The target was a putative quinol monooxygenase from Simiduia.

Target sequence: MSATRINRFVAKAGQADALKLFLTELIPYITASPGCESCELLQQESQKTEFFIVEKWHDKAAHQASVAGFPKDKIQSAMALLAEAPQGNYYQRC

Starting minibinder sequence: FDMLKYLIEFFVEKLRKGEVTREEVKDILFLAPSMSYDELEEFLRLIEEKVGPDGEITKEVIERLKELIEERRR

Folding the sequences together gives this model.
């Protein structure tokens, strides 16, 4: 069963450009993961601190394998940019 | 991608190694109130499993996580 993963991020005030740069650099890495069908970074049109990454995966297992293999040390610098804990959920096509 | 999972696992590993900074503690605890009940429980479970209960910083983080978990139960 194909899987859609949607991740939501909110930057601290004044940190939107920094968070955008950080998330942008991750897109090629996610896209190259086995079973990734697409990966898009979205910024809310009015609320510039709000971002989404929408990922389409062949199945949940492919997404889970990508998560398990991710180099976590790259994430440390982004923690200070966030206004809230990041959110991530699976969605299915209707 | 699962950024919260990465942040938690990275923090727990640094805590285990005794390499966590006060800024990193401040940053993760700033985010903790916006974590869900399940996320807080998993974070606490990972600390107890990978680090154990000892250490001043570790106890501070454990106490805060337990406080937030208890608030959600009410």
């Amino acid at each position: 069963m194909s899987a859609t993963r949607i991740n939501r991020f909110v930057a601290k005030a004044g940190q939107a450009d920094a968070l955008k740069l950080f998330l942008t650099e991750l897109i090629p890495y996610i896209t190259a993961s086995p079973g990734c069908e697409s990966c898009e970074l979205l910024q809310q049109e009015s609320q510039k601190t709000e971002f989404f990454i929408v990922e389409k995966w062949h199945d949940k297992a492919a997404h889970q394998a990508s998560v398990a293999g991710f180099p976590k040390d790259k994430i440390q610098s982004a923690m200070a940019l966030l206004a809230e804990a990041p959110q991530g959920n699976y969605y299915q096509r209707c | 991608f699962d950024m919260l999972k990465y942040l938690i696992e990275f923090f727990v590993e640094k805590l285990r190694k005794g390499e966590v900074t006060r800024e990193e503690v401040k940053d993760i605890l700033f985010l903790a109130p916006s974590m869900s009940y399940d996320e807080l429980e998993e974070f606490l479970r990972l600390i107890e499993e990978k680090v154990g209960p000892d250490g001043e910083i570790t106890k501070e983080v454990i106490e805060r996580l337990k406080e937030l978990i208890e608030e959600r139960r009410r």

All structures and outcomes described here were predicted by a structural model and, though plausible, have not been checked by experiment.

The first step swapped the binder's phenylalanine 10 to isoleucine and leucine 31 to asparagine, and it ranked worse than the starting design. Ile10 kept target Lys72 and Gln76 as neighbours, trading Asp73 for Ile75. In the second helix, Leu31 had rested against target Met79, Leu82, Glu84 and Ala85, a patch that Asn31 only grazed. Lost hydrophobic cover may have been the cost, though neither swap was tested alone.

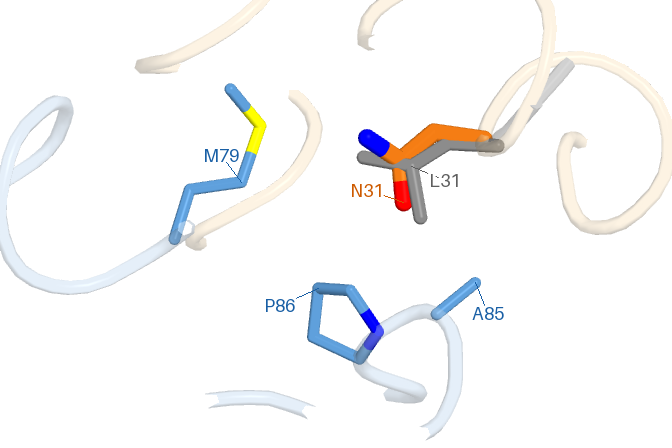
Leucine 31 to asparagine, with the old binder overlaid on the new pose, the old side chain gray, the new one orange and target Met79, Ala85 and Pro86 blue. Throughout, dashed lines are the polar contacts of just the one model drawn; some don't hold up in repeat predictions, and the text doesn't count them.

Swapping leucine 7 to histidine made the modelled interface deteriorate sharply. From the first helix, Leu7 had lain against target Ile75, Met79 and Pro86. His7 kept Met79 and hydrogen-bonded to target Gln76 but left the other residues, while binder Asp27 and Ile28 lost Met79. A polar ring probably suited this greasy surface poorly.

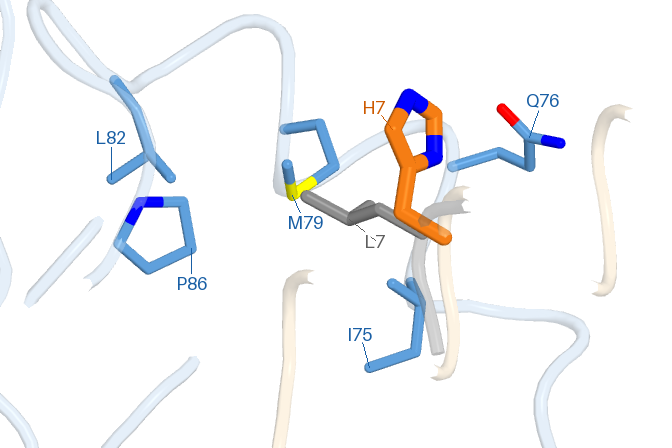
Leucine 7 to histidine beside target Ile75, Gln76, Met79 and Pro86.

With aspartate 2 swapped to tryptophan, the design ranked far lower. Asp2, in the binder's N-terminal loop, had formed a salt bridge with target Arg5 and touched Val67. Trp2 merely leaned on Arg5, and binder Phe1 lost target Phe9. Bulk apparently could not replace the charge pair.

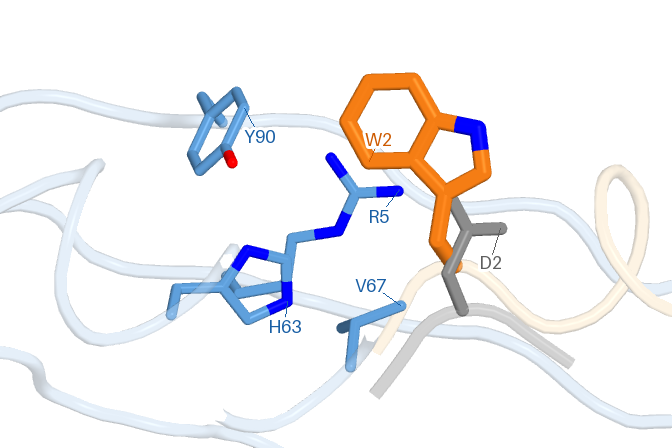
Aspartate 2 to tryptophan near target Arg5, His63, Val67 and Tyr90.

The next step combined leucine 31 to arginine with methionine 35 to leucine and ranked much worse. The variant could not be placed reliably on the target, so its contacts were unknown. Loop residue Met35 had only brushed target Ala85, which made the charge at the more engaged position 31 the likelier, but unproven, cause.

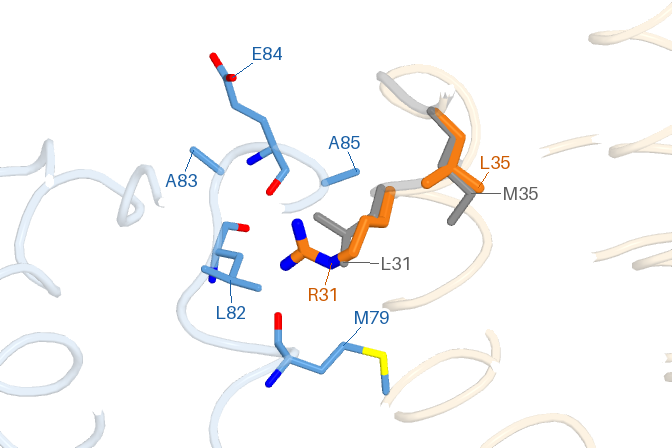
Leucine 31 to arginine and methionine 35 to leucine, overlaid on the earlier pose beside target Met79, Leu82, Glu84 and Ala85.

Tyrosine 6 to tryptophan, together with glutamate 9 to alanine, was expected to give a weaker binder. Trp6 kept the tyrosine's contacts with target Val67, Phe70, Lys72 and Ile75, adding Ala68 and a hydrogen bond to the Val67 backbone. Ala9, however, gave up the salt bridge to target Lys72 and found no lasting partner. Either that loss or the larger ring could have been responsible.

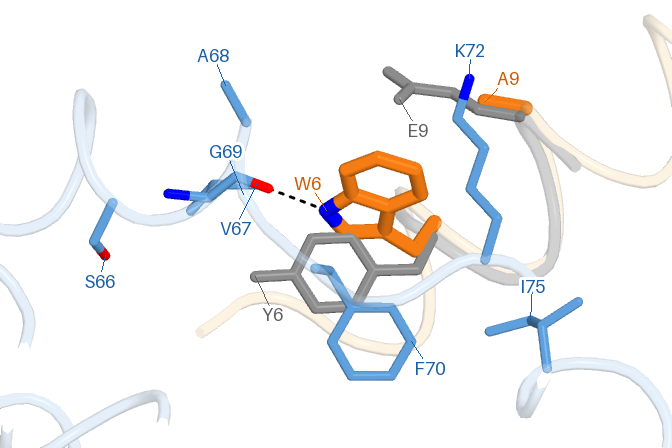
Tyrosine 6 to tryptophan and glutamate 9 to alanine, with target Val67, Ala68, Phe70, Lys72 and Ile75.

When aspartate 2 went to glutamate and leucine 31 to lysine, the modelled interface deteriorated. Glu2 preserved the salt bridge to target Arg5. Lys31 kept the leucine's neighbours and hydrogen-bonded to the backbone of target Met79 and Leu82, but brought its charge close to target Lys12. Repulsion may have outweighed the gains, which included a salt bridge from binder Asp27 to Lys12, although the longer Glu2 could also have mattered.

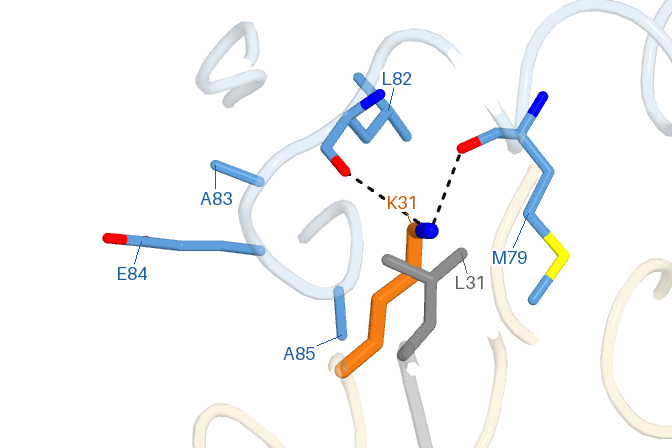
Leucine 31 to lysine beside target Met79, Leu82, Glu84 and Ala85.

Phenylalanine 1 to leucine ranked better and replaced the starting sequence as the working design. The residue's backbone still hydrogen-bonded to target Arg5, Asn7, Glu55 and His63. Leu1 stayed among target Phe9, Leu26, Ile30 and Phe70, gaining Asn7 and losing Ile75, while binder Phe10 traded target Lys72 for Ile75 and Met79. The smaller side chain may have let the first helix settle differently.

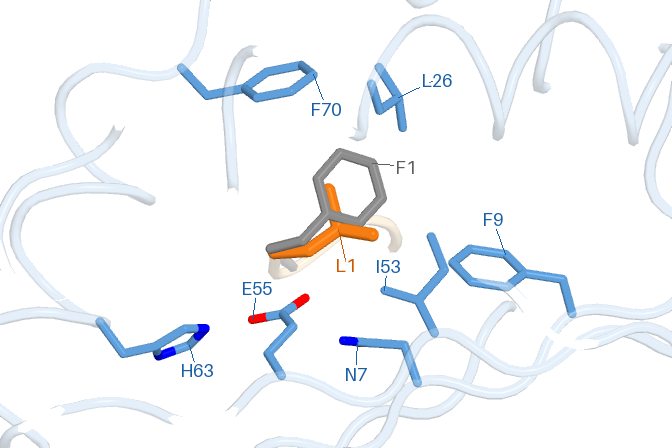
Phenylalanine 1 to leucine among target Asn7, Phe9, Leu26, Glu55, His63 and Phe70.

A swap of aspartate 2 to leucine ranked far lower than the new working design. No dependable pose emerged. Like tryptophan, leucine could not form a salt bridge with target Arg5, which again suggested that the negative charge mattered.

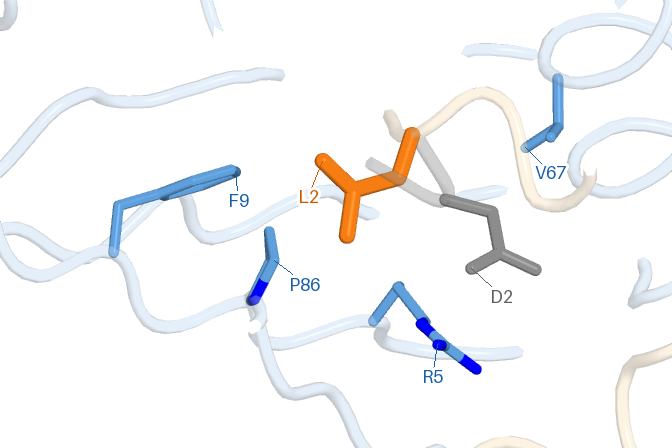
Aspartate 2 to leucine with target Arg5, Phe9, Val67 and Pro86.

Leucine 7 to methionine, glutamate 24 to arginine and isoleucine 28 to valine together ranked far worse. Met7 kept the leucine's partners and reached target Leu82. In the second helix, Arg24 lost the glutamate's hydrogen bond to target Gln76, and the shorter Val28 no longer held Met79. Binder Leu4 also came away from target Ala85 and Pro86, and the Leu1 backbone from target Asn7. These scattered losses could not be assigned to any one swap.

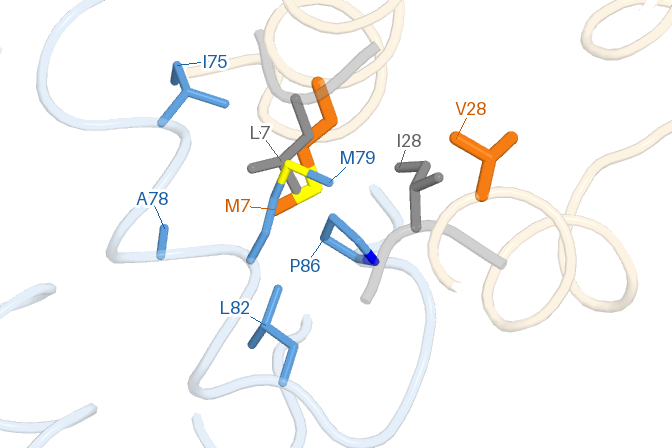
Leucine 7 to methionine and isoleucine 28 to valine near target Ile75, Met79, Leu82 and Pro86.

After tyrosine 6 to methionine, aspartate 27 to valine and leucine 31 to arginine, the modelled interface deteriorated badly. Met6 covered much the same surface as the tyrosine, while Val27 touched target Gln76 instead of Met79 and Ala80. Arg31 hydrogen-bonded to the backbone of target Met79 and Leu82 but gave up the leucine's packing against Leu82, Glu84 and Ala85. This fitted a preference for a nonpolar residue at position 31, though the accompanying swaps again left room for doubt.

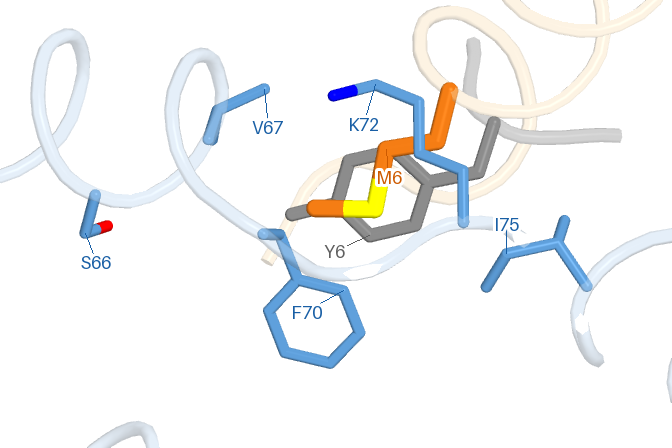
Tyrosine 6 to methionine beside target Val67, Phe70, Lys72 and Ile75.

Changing methionine 3 to glutamine was expected to yield a much weaker binder. Met3, at the start of the first helix, had nestled among target Phe9, Phe22, Ile75 and Pro86, whereas the variant's placement was uncertain. Although similar in length, glutamine would have brought an amide into a hydrophobic pocket, probably with little to repay the loss of its bound water.

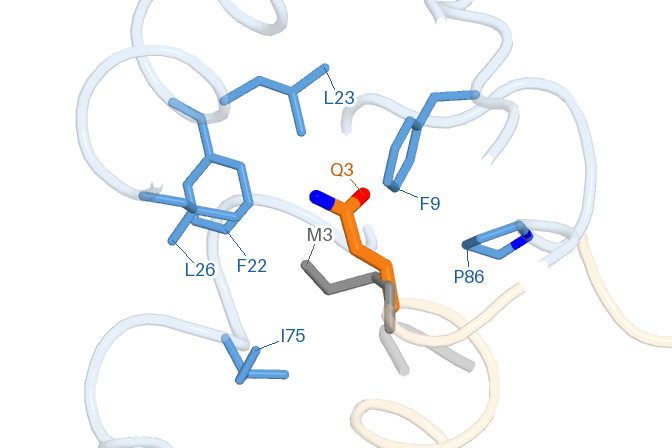
Methionine 3 to glutamine, overlaid on the earlier pose among target Phe9, Phe22, Ile75 and Pro86.

Isoleucine 28 to tyrosine ranked lower. Tyr28 kept the isoleucine's contact with target Met79 and added a hydrogen bond to Gln76. Elsewhere, binder Leu4, Lys5 and Phe10 lost target Pro86, Val67 and Ile75, respectively. Making room for the ring may have disturbed the first helix.

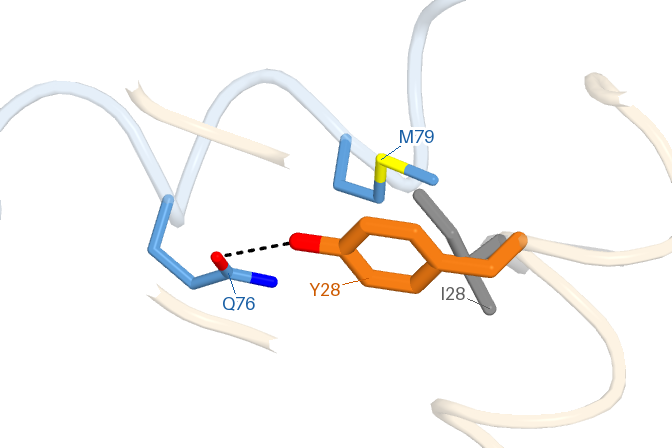
Isoleucine 28 to tyrosine next to target Gln76 and Met79.

On its own, leucine 7 to methionine left the ranking essentially unchanged and was not kept. Met7 retained target Ile75, Met79 and Pro86 and added Ala78 and Leu82, a gain perhaps offset as binder Phe10 slipped off target Ile75 and Met79. This tolerance suggested that the swaps at positions 24 and 28 had contributed to the earlier drop in the step that included Met7.

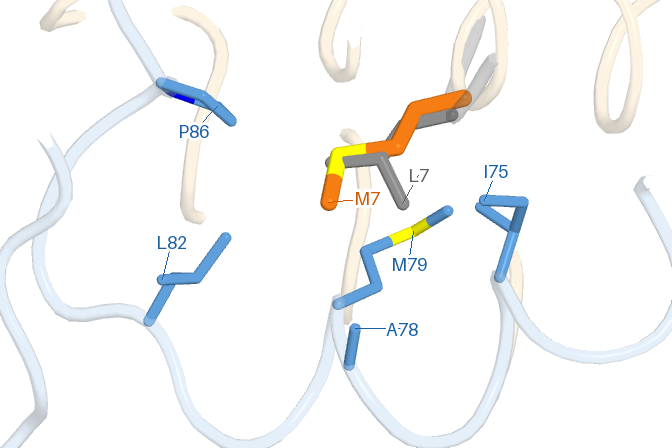
Leucine 7 to methionine among target Ile75, Ala78, Met79, Leu82 and Pro86.

A design with leucine 4 swapped to asparagine and aspartate 27 to lysine was expected to be a weaker binder. Leu4 had rested on target Ala85 and Pro86. Asn4 kept only Pro86, hydrogen-bonding to its backbone, and binder Leu7 lost touch with that proline. Lys27 met target Met79 and Ala80 just as the aspartate had. Reduced nonpolar contact was a plausible cause, but the charge reversal could not be ruled out.

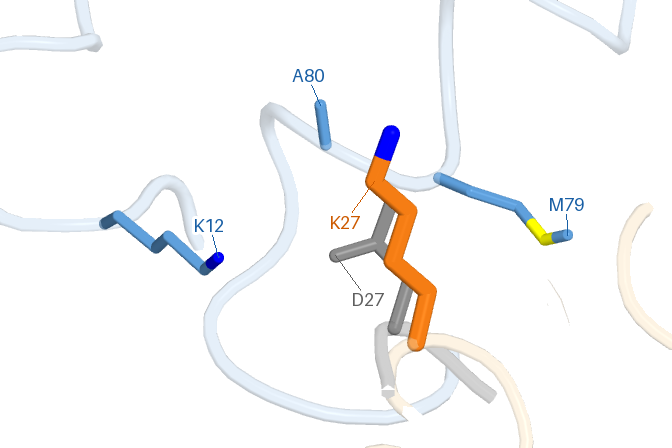
Aspartate 27 to lysine near target Lys12, Met79 and Ala80.

Aspartate 27 to tyrosine ranked about level with the working design, which stayed as it was. Tyr27 lay against the same target residues, Met79 and Ala80, while binder Leu1 lost its backbone bond to target Asn7 and binder Leu4 left target Ala85. Position 27 apparently did not depend on a negative charge.

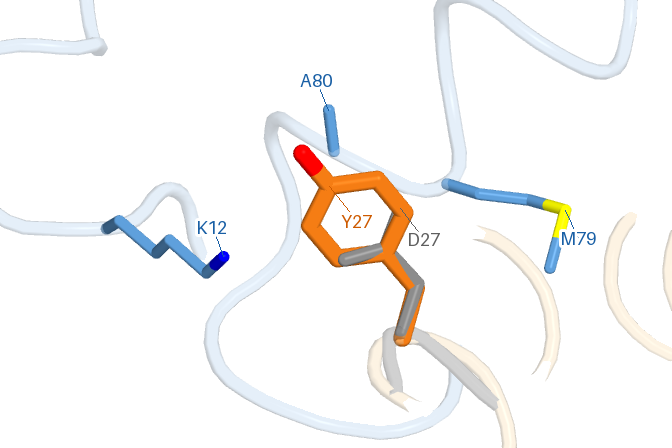
Aspartate 27 to tyrosine beside target Lys12, Met79 and Ala80.

With tyrosine 6 swapped to leucine and phenylalanine 10 to glycine, the modelled interface improved, and both swaps joined Leu1 in the working design. Leu6 kept target Val67, Phe70 and Ile75 and added Lys72. Phe10 had covered target Ile75, Gln76 and Met79, whereas Gly10 only skimmed Lys72 and Gln76. Binder Met3 gained target Ala78 and binder Leu7 gained target Gln76, although binder Glu24 lost its hydrogen bond there. Removing the bulky rings may have seated the first helix more snugly, but the effects of the two swaps could not be separated.

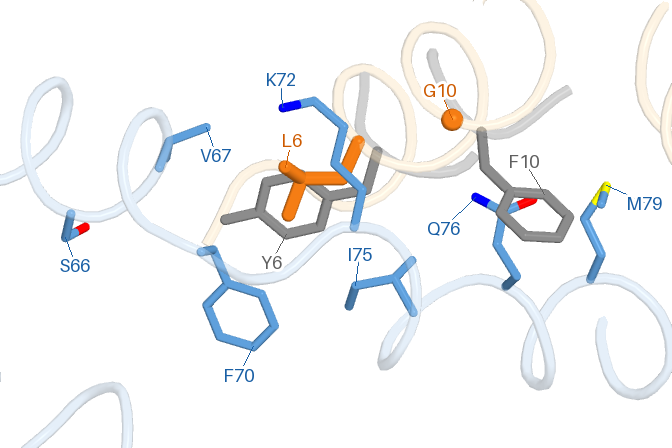
Tyrosine 6 to leucine and phenylalanine 10 to glycine, with target Val67, Phe70, Lys72, Ile75, Gln76 and Met79.

Leucine 1 to phenylalanine, leucine 7 to isoleucine and proline 33 to glutamate together ranked higher, and all were carried forward. Phe1 kept the backbone hydrogen bonds and the contacts with target Leu26 and Ile30, exchanging Phe9 for Phe70 and Ile75. Ile7 held target Ile75 and Met79 but released Gln76 and Pro86. Position 33 had no lasting partner on the target before or after, so the contacts did not readily explain the gain. Replacing a proline may have steadied the second helix. Since leucine had earlier ranked above phenylalanine at position 1, the reversal was not necessarily helpful in itself.

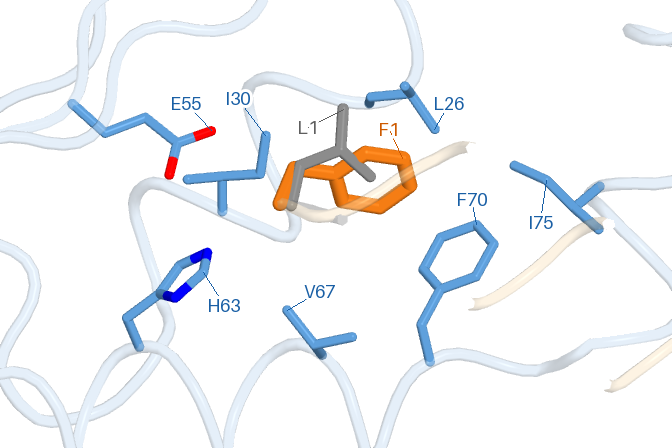
Leucine 1 to phenylalanine among target Leu26, Ile30, Glu55, His63, Phe70 and Ile75.

That step gave the best design overall, which ranked far better than the start and had a confidently predicted interface. It differed from the starting sequence by Leu6, Ile7, Gly10 and Glu33.

Final minibinder sequence: FDMLKLIIEGFVEKLRKGEVTREEVKDILFLAESMSYDELEEFLRLIEEKVGPDGEITKEVIERLKELIEERRR

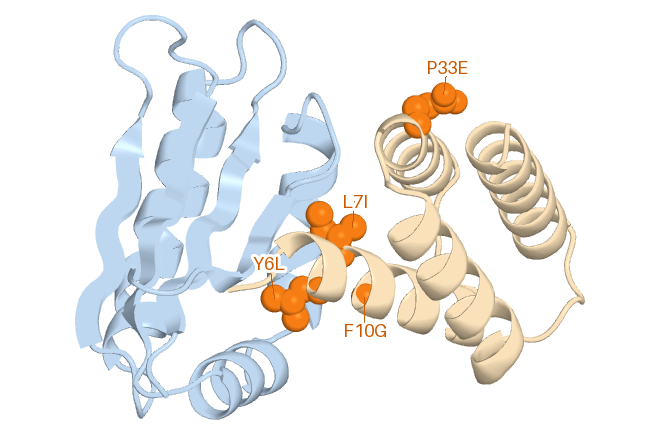
The final complex, with the target pale blue, the binder pale orange and the side chains that differ from the start as orange spheres.

The predictions favored a binder anchored by its N-terminus. Position 1 took phenylalanine or leucine against target Leu26 and Ile30, with its backbone hydrogen-bonded to Arg5, Asn7, Glu55 and His63. Position 2 called for an acidic side chain to pair with target Arg5, and position 3 for a nonpolar one, methionine, in the pocket by target Phe9 and Phe22. Along the first helix, the preferred designs had medium-sized hydrophobic residues at positions 4, 6 and 7 and a glutamate at 9 facing target Lys72. The rings at 6 and 10 were dispensable when replaced together.

In the second helix, the predictions favored isoleucine at 28 on target Met79 and leucine at 31 beside target Leu82, while position 27 accepted aspartate or tyrosine. They argued most clearly against losing the charge at 2, putting polar side chains at 3 or 7, and placing a bulky ring at 28. Polar or positively charged residues at 31 and asparagine at 4 also fared poorly, though they were only tried alongside other swaps. Across these steps, a new hydrogen bond did not appear to make up for lost hydrophobic packing or a lost salt bridge.